# Side-chain substitutions in a minibinder against porcine AWN

The target is the CUB domain of AWN, a carbohydrate-binding protein from the pig, Sus scrofa. The site lies mostly on its beta strands and takes in a few neighbouring loop residues.

Target sequence: CGGVLRDPPGKIFNSDGPQKDCVWTIKVKPHFHVVLAIPPLNLSCGKEYVELLDGPPGSEIIGKICGGISLVFRSSSNIATIKYLRTSGQRASPFHIYYYAD

Starting minibinder, 87 residues: SVWNRNVDLPDFFAVVLEMTADSGGPEVRRARARVEGGELSPGSARDLRELRRLLERVARRAPEDADLISAALAVIDEEIAYIERNQ

The two are predicted to dock like this:
Amino acid sequence: CGGVLRDPPGKIFNSDGPQKDCVWTIKVKPHFHVVLAIPPLNLSCGKEYVELLDGPPGSEIIGKICGGISLVFRSSSNIATIKYLRTSGQRASPFHIYYYAD
Amino acid sequence: SVWNRNVDLPDFFAVVLEMTADSGGPEVRRARARVEGGELSPGSARDLRELRRLLERVARRAPEDADLISAALAVIDEEIAYIERNQ
């Protein structure tokens, strides 16, 4: 799970596996921006969540999601990062996140 | 808010229609062309409702696209509400 994604448009798929944490970094051409489209997620709140970062790993967290409404977000630079985190023993809920360069 | 306002809506919907075109067929491809050509405008509540009806039909016949369509429907609903509040 995780990795660097450079070929927009595309999608991220999360599934159950051995890793607790998955990190996807989306990098597009300079002067373009990443648009993320996140459907309503049905995660186990308190046990798993998604963090959205406006930039590379280590950037400021702009959102923390376990469920609820959808979100469409345009990054300020050519990089956006999605982190999936869960507690030990929690099965990973499957989901898709979609992205394109703008 | 379900989307930040620096997203260009004509581009966003054109991309959604592109990504669903294999499942949605000729109807979706025609809609994409109309969005790109300005004939189907996200600045119009009427046109957004037309997009909404089309995307609902696609989601019913193509469950694999339902998540992406969900995100697009949320944007449509928020934008219609915004347009109608500001008239």

All structures and effects on binding described here come from computational prediction, not from laboratory measurement. Each candidate is made from the working design, the best so far, and is compared with it.

## V7M and D11H

Is the V7M and D11H candidate a gain, a loss or neutral for binding?

Prediction: A large loss. In the starting design, binder loop residue Val7 rests against target Val72 and Arg74, while Asp11, in helix 1, lies near the like charge of target Asp102. With both substituted, the binder cannot be placed reliably on the target. Neither substitution can be blamed alone, and both are dropped.

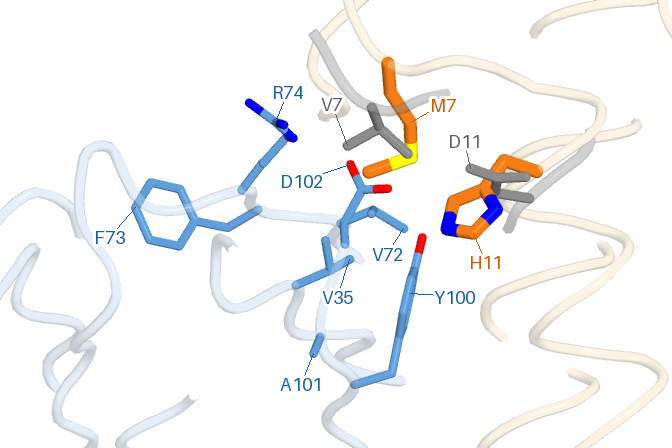
V7M and D11H, with old side chains gray, new ones orange and target residues, including Val72, Arg74, Tyr100 and Asp102, blue. Throughout, dashed lines are the polar contacts of just the one model drawn; only those that persist from model to model count as bonds in the text.

## D8N

Is binding preserved, improved or reduced following D8N?

Prediction: Improved. Binder loop residue Asp8 has no lasting contact with the target, whereas Asn8 grazes target Asp102. Replacing a carboxylate with a neutral amide of similar size may ease repulsion there. D8N joins the working design.

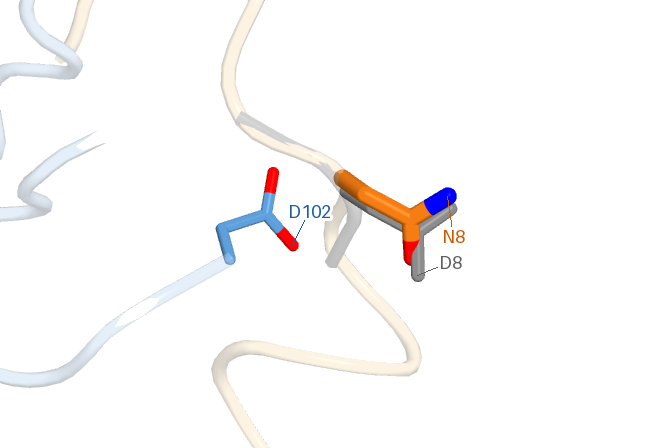
D8N shown with target Asp102.

## V75M

Should V75M be considered a downgrade from the working design?

Prediction: Yes, a severe downgrade. Val75, in binder helix 4, sits against target Val72, and with methionine no dependable binding arrangement emerges. Both side chains are hydrophobic, so the longer one may simply lack room. Val75 stays.

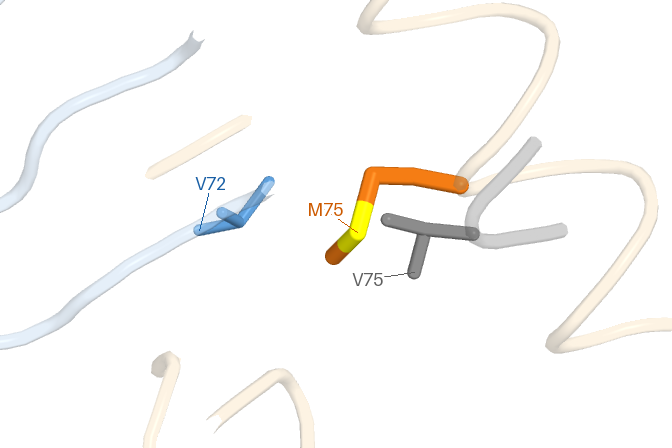
V75M shown with target Val72.

## W3F and V7I

Should the pairing of W3F and V7I be avoided?

Prediction: Yes, modelled binding drops sharply. Both binder loop positions touch target Val72 before and after the change, and binder Ile7 and Asn4 add contacts with target Arg74. These contacts do not explain the loss, and the two effects cannot be separated. Neither substitution is kept.

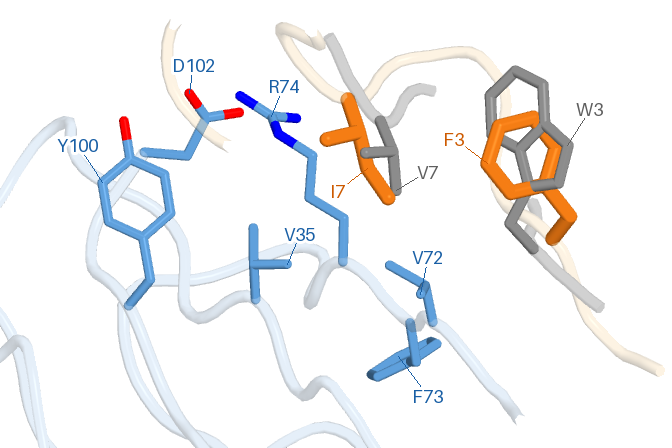
W3F and V7I with target residues including Val72, Phe73 and Arg74.

## D11K

Does D11K count as a gain, a loss or neutral?

Prediction: A gain. Asp11, in binder helix 1, holds a negative charge near target Asp102. Lysine removes that pairing and lies against target Tyr100, although binder Asn4 loses contact with target Phe73. Either the reversed charge or the longer reach could be responsible. D11K is carried forward.

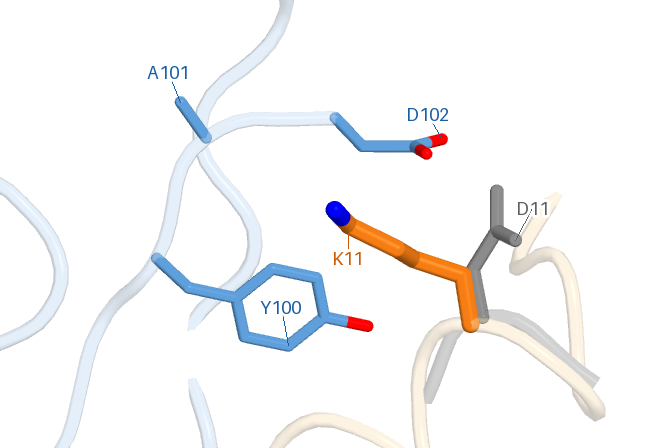
D11K shown with target Tyr100, Ala101 and Asp102.

## E18L and A71V

Do E18L and A71V together preserve, improve or reduce binding?

Prediction: They improve it. In binder helix 1, Glu18 has no stable contact, while Leu18 brushes target Pro9. In helix 4, Ala71 only skims target Ile38, Pro39 and Ser70, whereas Val71 settles against target Ala37, Pro39 and Ser70. Binder Asp67 also gains a hydrogen bond to target Tyr98, and binder Asn4 loses its backbone hydrogen bond with target Val72.

Fuller coverage of a largely nonpolar patch is a plausible reason, but neither substitution is tested alone. Both enter the working design.

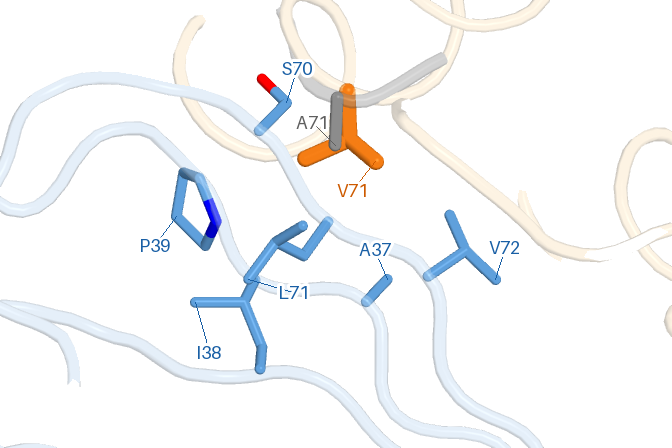
A71V with target residues including Ala37, Ile38, Pro39 and Ser70.

## W3N

Is W3N a step down from the working design?

Prediction: No, essentially a lateral move. Binder loop residue Trp3 leans on target Val72, which asparagine hardly reaches. The large aromatic ring therefore seems dispensable in this setting, but replacing it brings no advantage, and Trp3 remains.

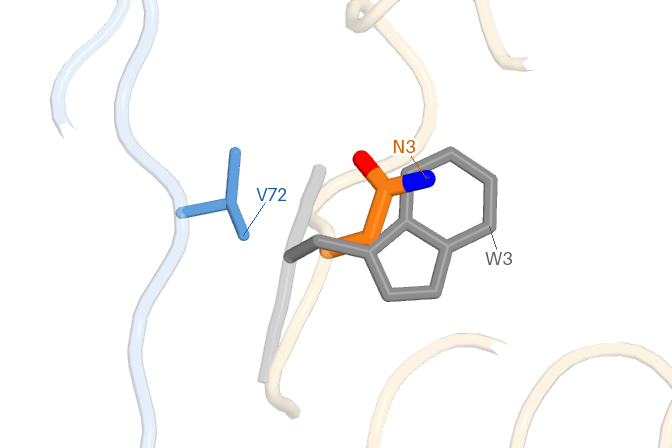
W3N shown with target Val72.

## K11R and S70E

Should K11R with S70E be avoided?

Prediction: Not necessarily; the pair is neutral. In binder helix 1, arginine trades lysine's contact with target Tyr100 for a hydrogen bond to the backbone of target Ala101. In helix 4, binder Ser70 lightly touches target Pro39, Pro40 and Ser70, while glutamate rests against Pro40. The new contacts bring no net benefit, and neither substitution is adopted.

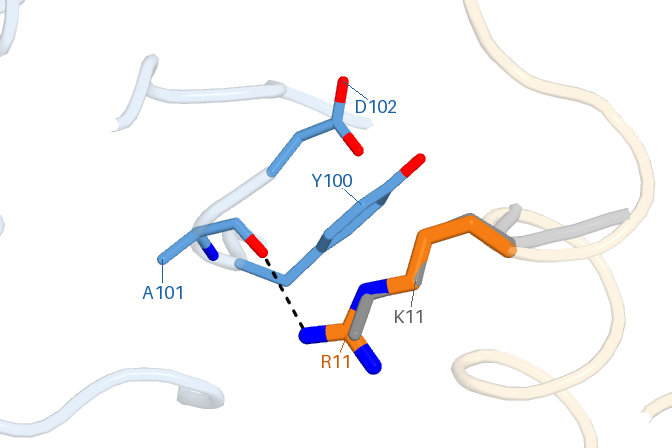
K11R shown with target Tyr100, Ala101 and Asp102.

## L68D

Which label fits L68D: gain, loss or neutral?

Prediction: Loss, by a wide margin. Leu68, in binder helix 4, lies against target Tyr98, and the aspartate candidate yields no trustworthy model of the complex. A short, charged side chain probably gives up hydrophobic contact and is costly to bury beside the ring. Leu68 stays.

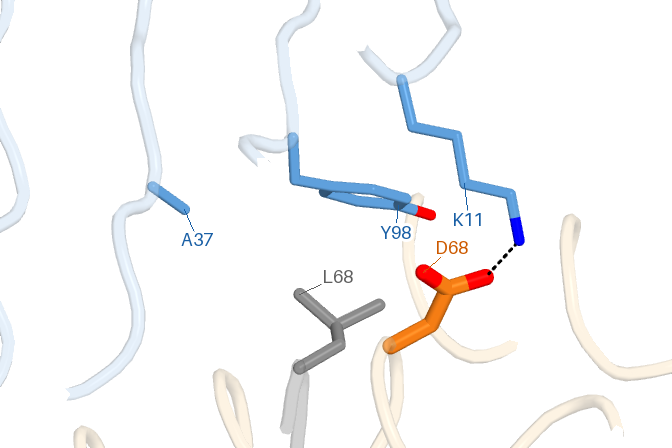
L68D shown with the target's Lys11, Ala37 and Tyr98.

## E64R

After E64R, is binding preserved, improved or reduced?

Prediction: Preserved. Glu64, in binder helix 4, makes only glancing contact with target Tyr98, and so does arginine. Charge appears to matter little at this edge of the interface. The working design is unchanged.

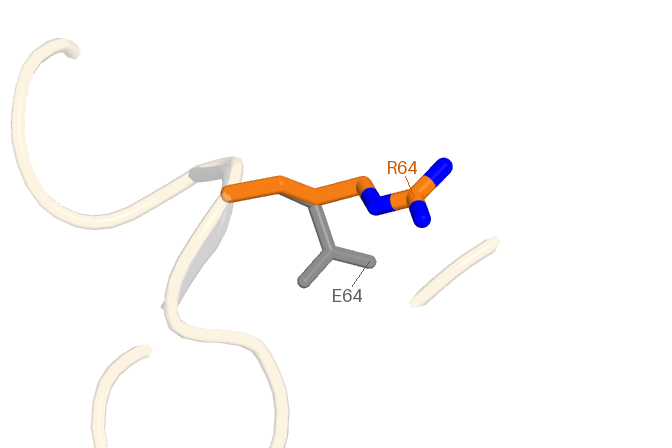
E64R, with no target residue close enough to be drawn.

## E64S

Would E64S be a downgrade?

Prediction: No, it fares about the same. Serine, like the glutamate it replaces in binder helix 4, only just reaches target Tyr98. Together with the arginine result, this suggests that position 64 is tolerant of size as well as charge. Glu64 is retained.

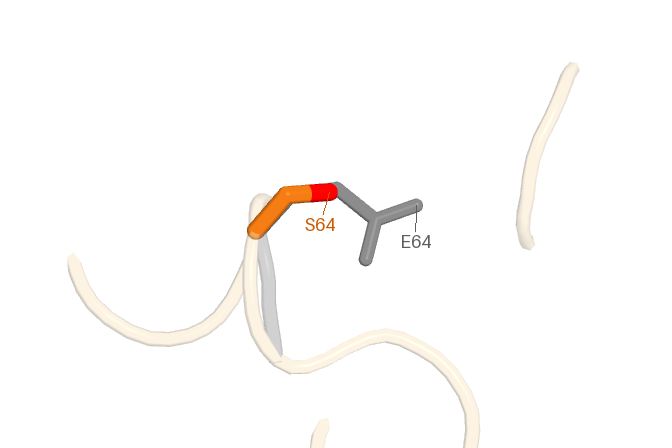
E64S, with no target residue near enough to appear.

## L68Y

Is L68Y a substitution to avoid?

Prediction: Not necessarily; its effect is neutral. Tyrosine in binder helix 4 keeps leucine's contact with target Tyr98 and adds target Ala37, while binder Met19 loses its own contact with Tyr98. Set beside L68D, this suggests that the position needs a sizeable nonpolar surface, either aliphatic or aromatic. Leu68 remains.

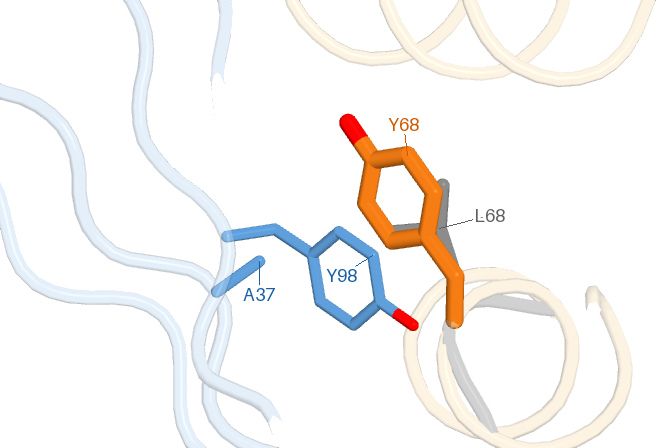
L68Y shown with target Ala37 and Tyr98.

## F12K and D67E

Is the combination of F12K and D67E a gain, a loss or neutral?

Prediction: A large loss. Phe12, in binder helix 1, spans target Val72 and Tyr100, whereas lysine finds no steady partner. In helix 4, Glu67 reproduces aspartate's contacts with target Pro39 and Tyr98, including the hydrogen bond to Tyr98.

The binder also shifts. Its Val2 loses a backbone hydrogen bond with target Val72, and its Asn6 and Val7 leave target Arg74 and Val72, respectively. Binder Trp3 now meets target Leu52 and Leu71, and binder Lys11 approaches the like charge of target Arg74. Losing the phenyl ring is a plausible cause, though no candidate isolates it. Both substitutions are discarded.

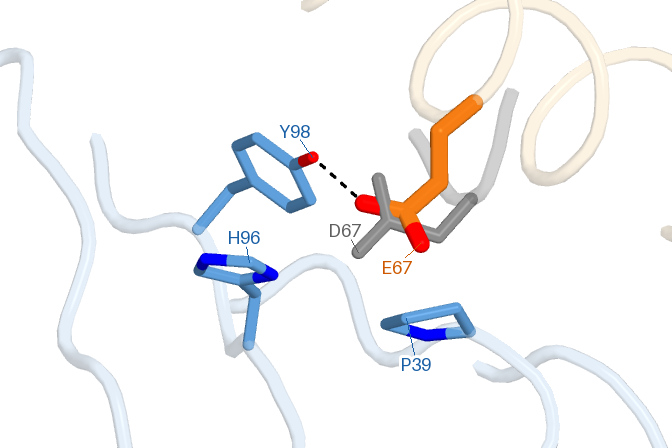
D67E shown with target Pro39, His96 and Tyr98.

## V71I

Does V71I leave binding preserved, improved or reduced?

Prediction: Preserved. In binder helix 4, isoleucine keeps valine's contacts with target Ala37, Pro39 and Ser70 and adds target Ile38. The patch seems to accommodate the extra carbon without rewarding it. Val71 stays.

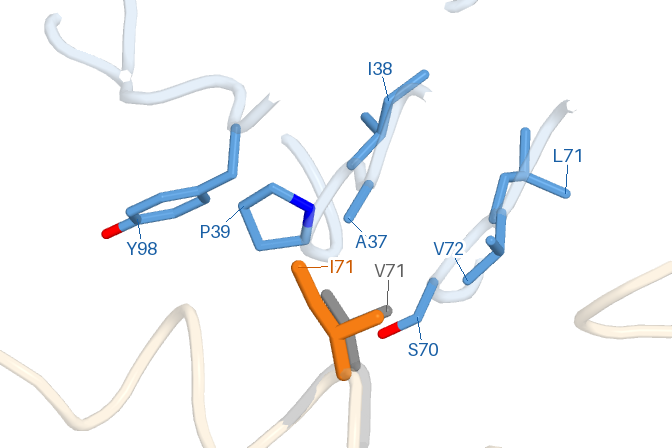
V71I with target residues including Ala37, Ile38, Pro39 and Ser70.

## V35I

Should V35I be regarded as a downgrade?

Prediction: No, a sideways move. Position 35 lies in binder helix 2, where neither valine nor isoleucine keeps contact with the target. A conservative change away from the interface would be expected to do little, and it is not carried forward.

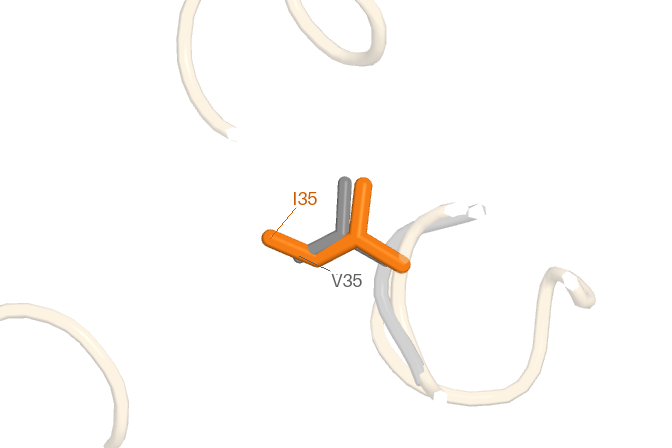
V35I, with no target residue within drawing distance.

## K11E

Should K11E be avoided?

Prediction: Not necessarily; it is neutral. Like lysine, glutamate in binder helix 1 lies against target Tyr100. It also touches target Asp102, despite their shared negative charge. This suggests that the earlier gain from D11K owes more to side-chain length than to charge. Lys11 is kept.

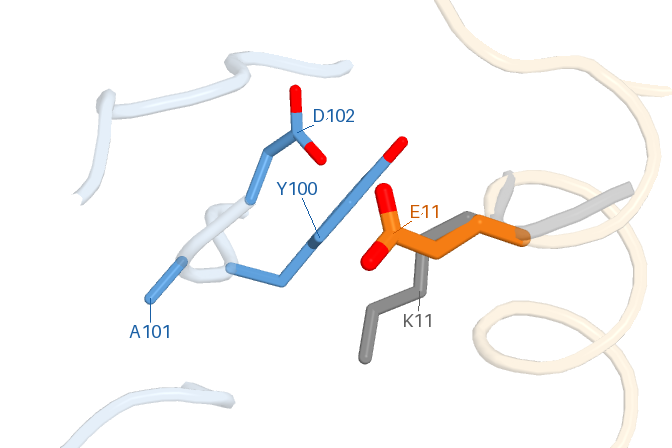
K11E shown with target Tyr100, Ala101 and Asp102.

## The resulting design

The best design overall carries D8N, D11K, E18L and A71V, and is predicted to bind far better than the starting minibinder.

Final sequence: SVWNRNVNLPKFFAVVLLMTADSGGPEVRRARARVEGGELSPGSARDLRELRRLLERVARRAPEDADLISVALAVIDEEIAYIERNQ

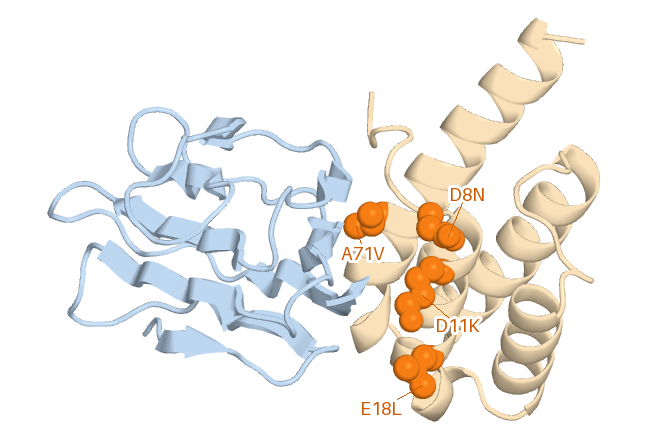
The whole final complex, with the target pale blue, the binder pale orange and side chains that differ from the start as orange spheres.

## What this target wants from a binder

The predictions favor a mostly hydrophobic face covering target Val72, Tyr98 and Tyr100. From binder helix 1, aromatic Phe12 bridges target Val72 and Tyr100, Val15 adds to the Tyr100 contact, and Met19 meets target Pro9, Gly10 and Tyr98. Binder position 11 does well with a long side chain of either charge, and position 8 does better with asparagine than with aspartate.

In binder helix 4, the predictions favor leucine or tyrosine at 68 against target Tyr98, valine or isoleucine at 71 against target Ala37 and Pro39, and compact valine at 75. Binder Asp67 supplies a hydrogen bond to target Tyr98. The binder's N-terminal loop holds target Val72 and Arg74 through packing and backbone hydrogen bonds, while binder positions 35 and 64 tolerate the substitutions tried.

The predictions argue against aspartate at binder position 68 and methionine at 75. They also disfavor V7M with D11H, W3F with V7I, and F12K with D67E. Keeping binder Val7 and Phe12 is therefore prudent, although neither is tested alone.